The target is a bacterial DUF306 domain-containing protein, or possibly one domain of it. Its site includes an exposed strand edge, the neighboring sheet and loops, and the C-terminal tail. The binder is a 66-residue miniprotein.

Target sequence: MLEGFKQYNMTIGTASVSITENGIAFSKTTIIKMDKVPYVKLLIDEEGKRIAIQKAWEDDEGAISFYNNQKIVSVRWNNKELLKTIAKMMNWELSGNVYRVDGDYIAEEEAMIFDLKEAEKSSSK

Starting binder: SELAEAAADAENALVLRVDDNGTTTVGPPTRDDARFYAEILRAHGRRLPPAELIRLLADVRVGEQQ

Structure prediction before any mutation:
Amino acid sequence: MLEGFKQYNMTIGTASVSITENGIAFSKTTIIKMDKVPYVKLLIDEEGKRIAIQKAWEDDEGAISFYNNQKIVSVRWNNKELLKTIAKMMNWELSGNVYRVDGDYIAEEEAMIFDLKEAEKSSSK
Amino acid sequence: SELAEAAADAENALVLRVDDNGTTTVGPPTRDDARFYAEILRAHGRRLPPAELIRLLADVRVGEQQ
């Protein structure tokens, strides 16, 4: 009897988001930790310098498509106004740079939080 | 990893894109997607050749030099 055993997942990866002038990419681990939900809401905490994605339903106001097909390997958000908002909030120069932020999943909120103050900046040239 | 497995099946892999005005598209990786992900890998990633990332994203014939 195998009661009490749990499968150990040896997949290694960090939930993260990468922010560039050409878009925002969510890691596959982020998608998995969000339970592959088809829709999320984007939340912005300008004062706290954080963004979050929260599980949502299709008919929720502000719902954004996230994972709606089993073959999706990546989610890319290329919204110029969003990129401008984040860059202004953080005083970031996106041209020639990539900012990567690890995410923290908060089960009680069903949300992944990215603290932009902890971003890792690297040159993309 | 799960990303590596998905990329190894790149011909069946899809990218979900949300662009200006919230328009959603889902489709195979484009050359622009490959350049975008290569940019991220170069900046923060391991020293993986860009060609391998492109192949993992189903556009192995780009011959991209990073």

The binder's first strand pairs with the target's backbone from Lys71 to Asn78, while its second helix lies across the sheet. All structures and changes in binding here are predictions, with nothing measured experimentally.

## Mutant 1

Problem: What happens with Ala13 to Thr, Arg47 to Leu, Leu48 to Tyr and Arg55 to Gln?

Solution: The calculation favors this mutant, which becomes the working design. Thr13, in a loop, rests on target Val73 as alanine did, and the other three positions make no lasting contact before or after. Elsewhere, binder Leu14 reaches target Gln70, binder Leu16 reaches target Tyr67, and binder Glu52 hydrogen-bonds to the target's Lys28 backbone. No single substitution can be credited.

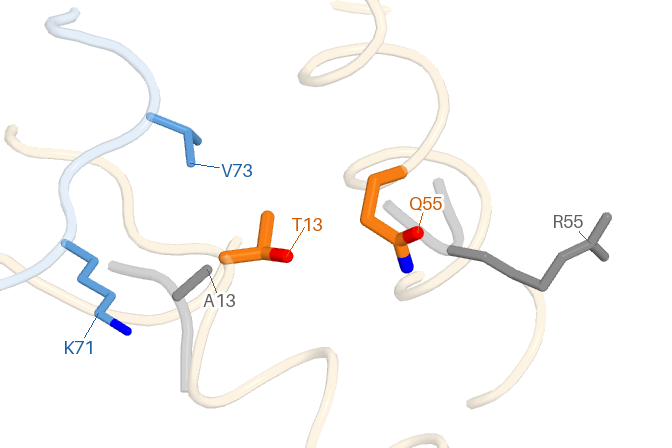
Ala13 to Thr and Arg55 to Gln with target Lys71 and Val73, showing old side chains in gray, new ones in orange and target residues in blue. In every panel, a dashed line is a polar contact in that particular model; the description keeps to bonds found in a majority of the models.

## Mutant 2

Problem: How do Leu16 to Phe, Glu39 to Tyr, Arg42 to Lys and Glu52 to Lys fare?

Solution: They are strongly disfavored, and no reliable complex emerges. In the working design, Leu16 on the first strand nestles against target Ser65, Phe66, Tyr67 and Ile72, while helical Glu39 hydrogen-bonds to target Asn22 and Ser124. Aromatic rings may crowd both places, though the charge reversal at 52 could also matter.

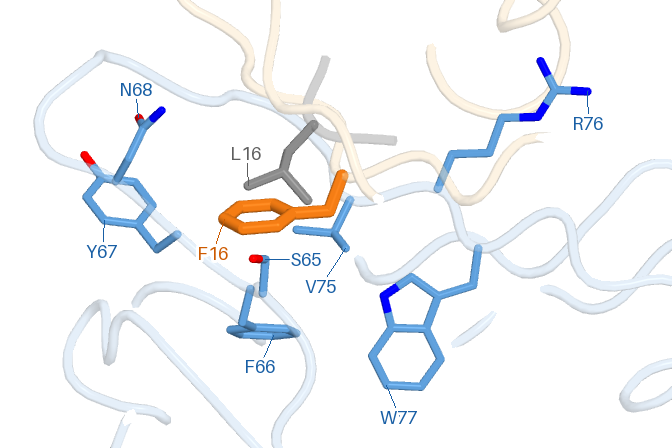
Leu16 to Phe, overlaid on the earlier pose, near target Ser65, Phe66 and Tyr67.

## Mutant 3

Problem: What about Val15 to Leu, Leu16 to Asn, Asp19 to Glu and Phe36 to Ile?

Solution: The calculation heavily disfavors them and finds no convincing placement. Val15 and Asp19 only graze the target, so the likelier causes are polar asparagine at a hydrophobic contact and removal of the Phe36 ring, which spreads over target Thr20, Asn22 through Ala25, and Arg76.

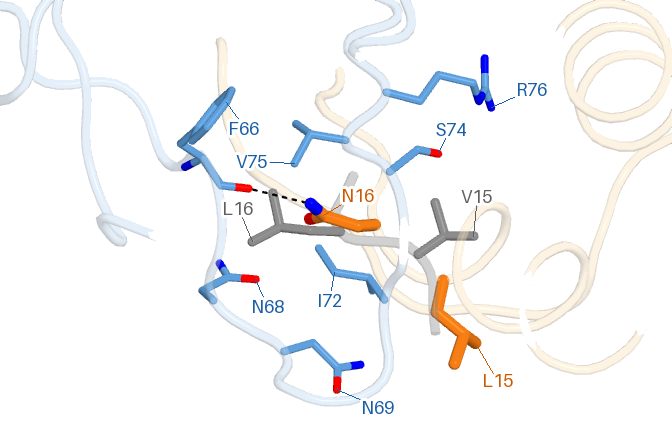
Leu16 to Asn and Val15 to Leu near target Phe66, Ile72 and Ser74.

## Mutant 4

Problem: What does Thr24 to Val do on the second strand?

Solution: It is disfavored. Valine has nearly threonine's shape and still touches target Ser65, but lacks the hydroxyl that hydrogen-bonded to it. That bond probably matters, although the contacts gained in mutant 1 also disappear.

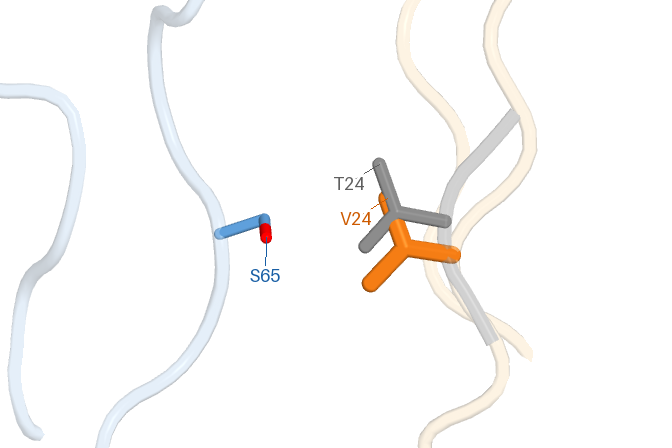
Thr24 to Val beside target Ser65.

## Mutant 5

Problem: How does the second helix take Phe36 to Leu, Glu39 to Leu, Ile40 to Tyr and Ala43 to Leu?

Solution: This mutant is strongly disfavored, with no dependable binding arrangement. It removes the broad ring at 36 and the hydrogen-bonding group at 39. It also adds bulk where Ile40 meets target Ser18 and Ala43 meets target Val98 and Ser122, which may keep the helix from lying flat.

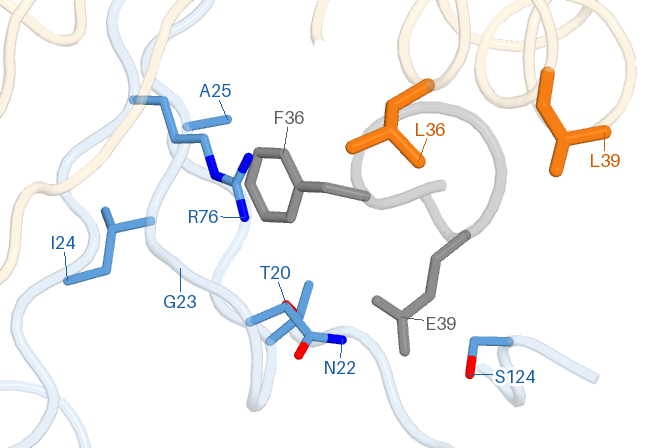
Phe36 to Leu and Glu39 to Leu, overlaid on the earlier pose, near target Thr20, Asn22 and Arg76.

## Mutant 6

Problem: What follows from Val18 to Leu, Asp32 to Met, Tyr37 to Asp and His44 to Ala?

Solution: The set is heavily disfavored and yields no trustworthy complex. Val18, on the paired strand, fitted against target Ile64 and Trp77. On the helix, Asp32 formed a salt bridge with target Arg76, Tyr37 hydrogen-bonded to target Ser74, and His44 to target Glu120 and Ser122. Disturbing any of these could contribute.

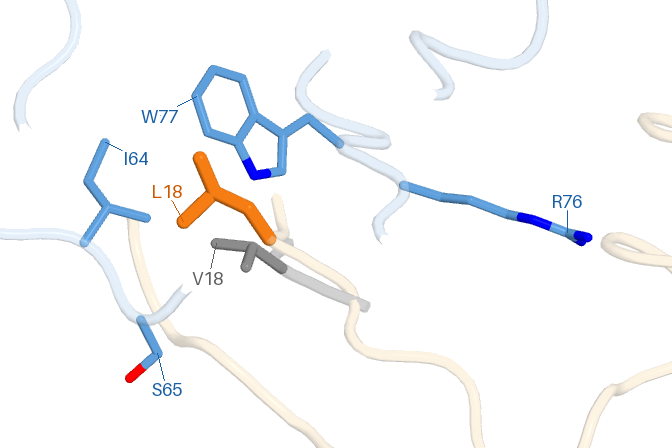
Val18 to Leu near target Ile64 and Trp77.

## Mutant 7

Problem: Where do Leu14 to Lys, Leu16 to Phe, Asp33 to Asn and Arg42 to Tyr lead?

Solution: The calculation strongly disfavors them and cannot place the binder confidently. Lysine puts a charge where Leu14 lay against target Gln70 and Ile72, and neutral asparagine cannot keep Asp33's salt bridge to target Arg76. Either may add to crowding from Phe16.

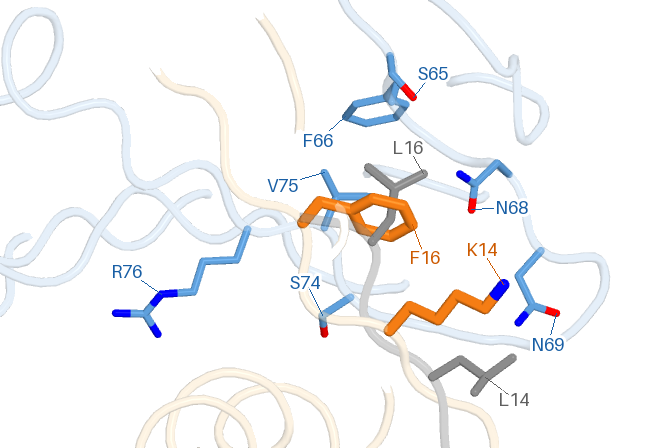
Leu16 to Phe and Leu14 to Lys near target Phe66, Asn68 and Ser74.

## Mutant 8

Problem: What is the effect of Val26 to Ile on the second strand?

Solution: The calculation disfavors it. Valine touched target Ile72, whereas the longer isoleucine meets target Asn68 instead, and binder His44 loses its packing against target Ser122. Trading a hydrophobic partner for a polar one plausibly explains the cost.

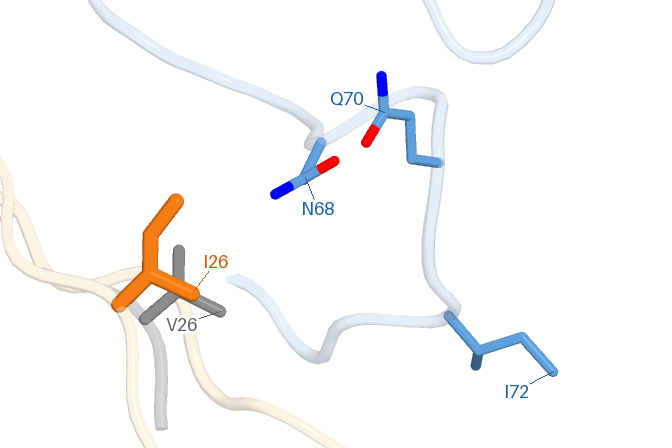
Val26 to Ile with target Asn68, Gln70 and Ile72.

## Mutant 9

Problem: How do Leu14 to Ala, Arg17 to Pro, Asp19 to Glu and Glu39 to Asp compare?

Solution: They are disfavored by a wide margin, leaving no credible complex. Arg17 hardly touches the target, but proline lacks a backbone NH and may distort the pairing strand. Alanine also offers target Ile72 less surface, and aspartate may fall short of Glu39's partners.

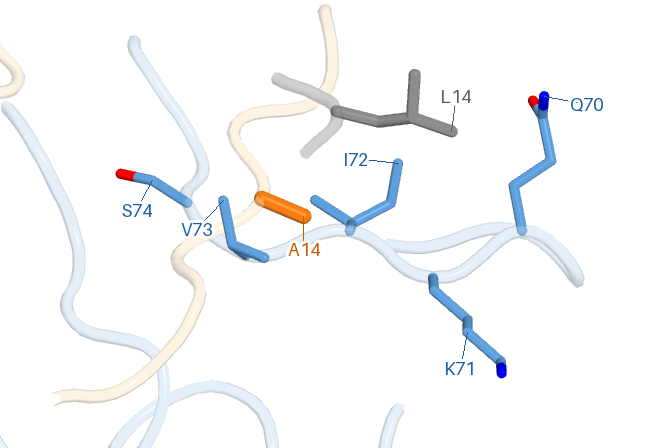
Leu14 to Ala, overlaid on the earlier pose, near target Gln70, Ile72 and Val73.

## Mutant 10

Problem: What does Asp59 to Leu do in the third helix?

Solution: It is strongly favored and becomes the working design. Aspartate had no persistent partner, while leucine settles against target Val73, probably sheltering its hydrophobic surface.

Other contacts shift too. Binder Arg46 gains a salt bridge to target Glu120, binder Leu47 meets target Arg100, and binder Tyr48 hydrogen-bonds to target Ser18. These gains apparently outweigh losses that include binder His44's hydrogen bond to target Ser122.

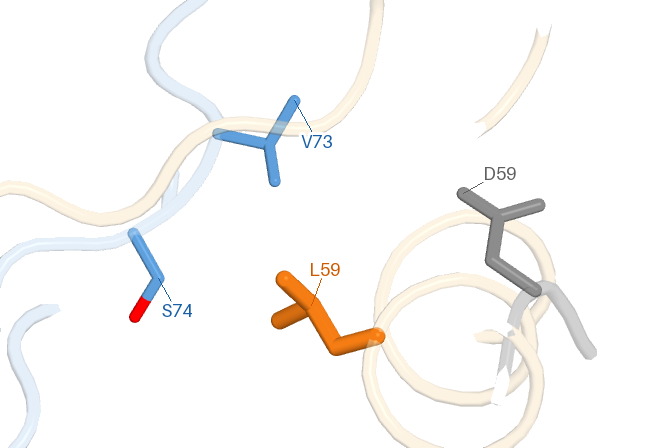
Asp59 to Leu, with the old binder overlaid on the new pose, beside target Val73 and Ser74.

## Mutant 11

Problem: What happens with Leu47 to Gln in the second helix?

Solution: The calculation is essentially indifferent, so leucine stays. Packing against target Arg100 gives way to a hydrogen bond with target Glu120, while binder Arg46 loses its salt bridge and binder Tyr48 its bond to Arg100. The changes seem to cancel.

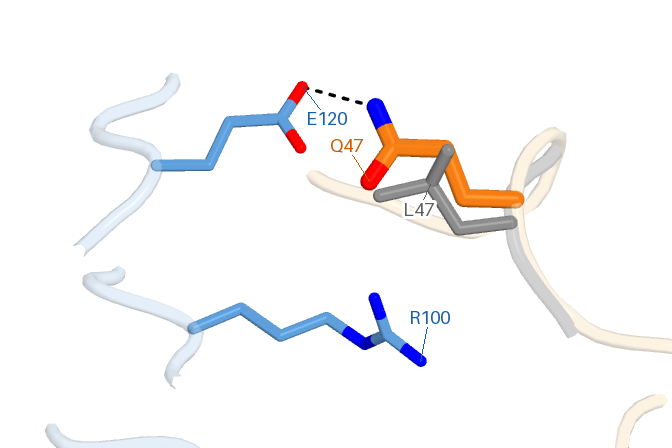
Leu47 to Gln with target Arg100 and Glu120.

## Mutant 12

Problem: How does Arg42 to His fare in the same helix?

Solution: It is neither favored nor disfavored, and arginine is kept. Arginine hydrogen-bonded to the target's Ser124 backbone. Histidine bonds to the target's Lys125 backbone instead and leans on both residues, apparently an even exchange.

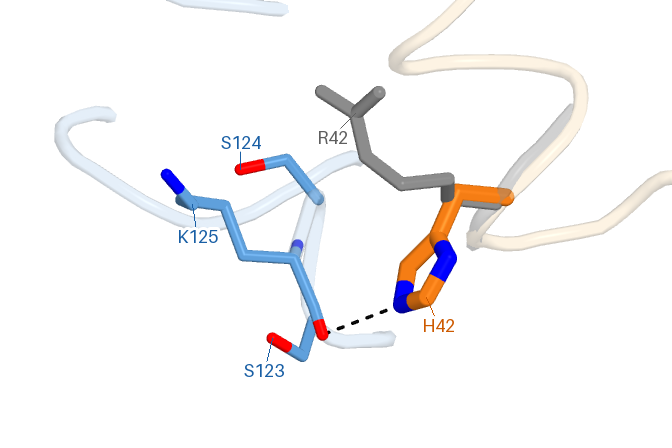
Arg42 to His with target Ser123, Ser124 and Lys125.

## Mutant 13

Problem: What comes of Leu16 to Phe, Phe36 to Tyr, Leu47 to Glu and Tyr48 to Thr?

Solution: The mutant is strongly disfavored. Phe16 picks up target Asn68 but loses target Val75 and the backbone bond to target Ser74, suggesting that the ring disturbs strand pairing. Glu47 and Thr48 lose steady contact with the target. Tyr36 adds hydrogen bonds to the target backbone from Gly23 to Ala25, yet the combination still fares poorly.

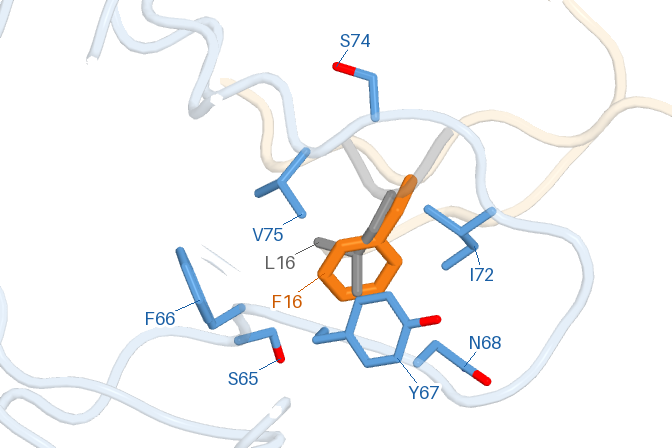
Leu16 to Phe near target Phe66, Asn68, Ser74 and Val75.

## Mutant 14

Problem: What about Asn12 to Tyr, Leu16 to Ser, Thr24 to Asp and His44 to Leu?

Solution: These are heavily disfavored, and the binder's position becomes uncertain. Asn12 was peripheral, so the others are likelier causes. Serine removes hydrophobic bulk at 16, aspartate brings a charge beside target Ser65, and leucine cannot supply His44's hydrogen bond to the target's Glu120 backbone.

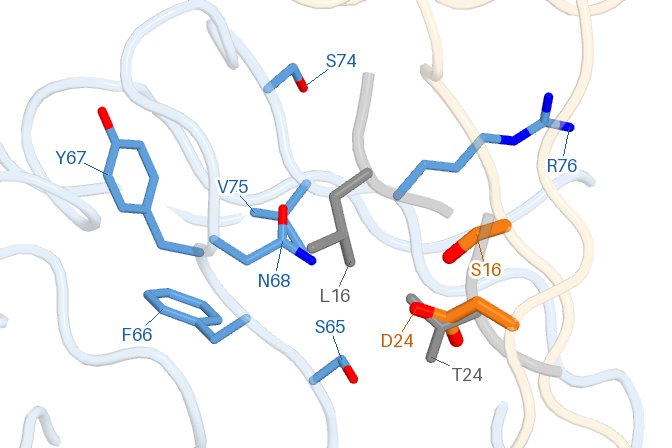
Leu16 to Ser and Thr24 to Asp, overlaid on the earlier pose, near target Ser65 and Phe66.

## Mutant 15

Problem: What does Arg42 to Val do?

Solution: The prediction hardly moves, and arginine remains. Valine rests against target Ser124 and Lys125 without a hydrogen bond, suggesting that neither the bond nor the charge is essential here.

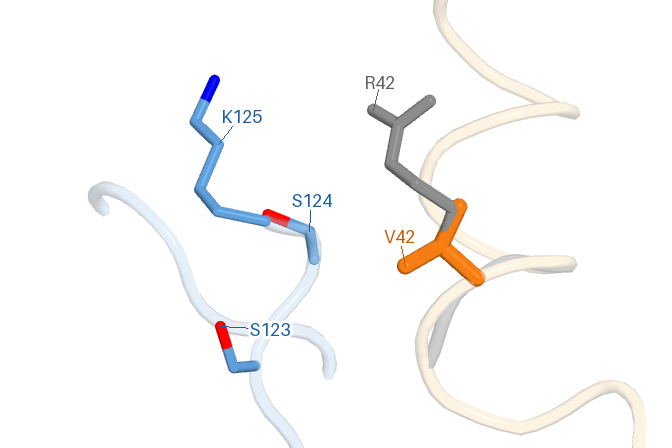
Arg42 to Val with target Ser123, Ser124 and Lys125.

## Mutant 16

Problem: How does Val15 to Leu behave alone?

Solution: It comes out about level and is not adopted. Leucine lies against target Ser74 and Arg76, which valine only brushed, while contacts elsewhere come and go. It probably did not drive mutant 3's result, although the working design has since changed.

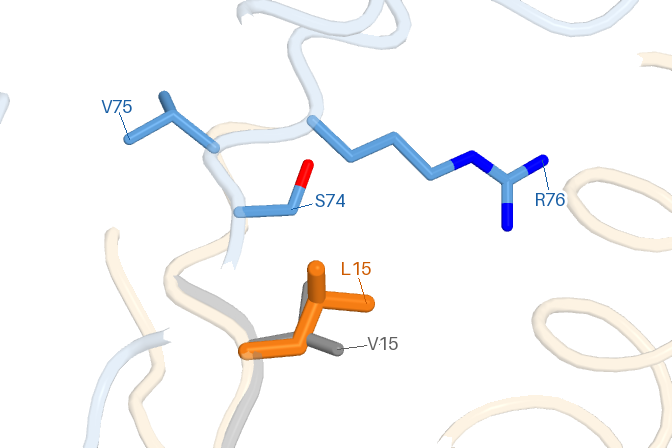
Val15 to Leu with target Ser74, Val75 and Arg76.

## Mutant 17

Problem: And Arg42 to Tyr alone?

Solution: The calculation shows no real preference, so the working design stands. The ring trades arginine's hydrogen bond for packing along target Ser123 to Lys125. This tail may be flexible enough to accommodate very different neighbors.

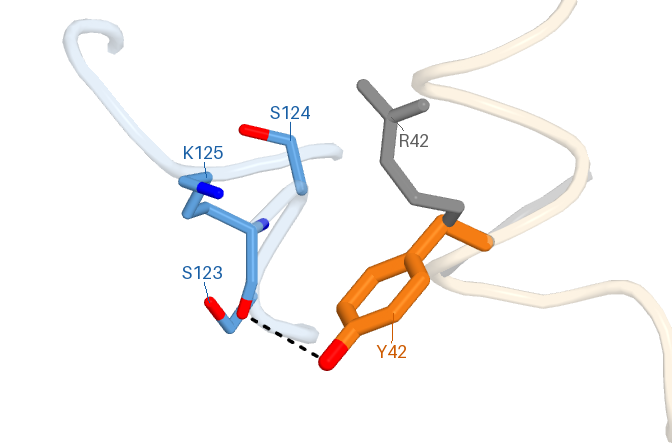
Arg42 to Tyr with target Ser123, Ser124 and Lys125.

## What the target wants

The best design is mutant 10, which carries Thr13, Leu47, Tyr48, Gln55 and Leu59. It is strongly favored over the start, with a confidently predicted interface.

Final binder: SELAEAAADAENTLVLRVDDNGTTTVGPPTRDDARFYAEILRAHGRLYPPAELIQLLALVRVGEQQ

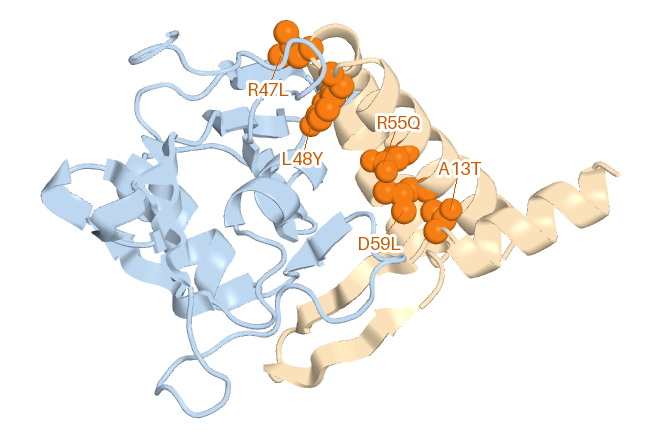
The final complex, with the target pale blue, the binder pale orange and substituted side chains as orange spheres.

The predictions favor a paired strand carrying binder Leu14, Leu16 and Val18, and a helix presenting a ring at 36, compact Ala43, hydrogen-bonding Tyr37, Glu39 and His44, and acids at 32 and 33 for target Arg76. These positions changed only in groups, so their individual importance is inferred.

Single substitutions give firmer evidence, favoring hydrophobic leucine at binder position 59 against target Val73, threonine's hydroxyl at 24 for target Ser65, and valine at 26 for target Ile72. Position 42 accepts varied side chains, 15 tolerates leucine, and 47 tolerates glutamine. The calculations argue against extra bulk at 26 and, less directly, against aromatic or polar replacements for Leu16, proline in the paired strand, and crowding beneath the second helix.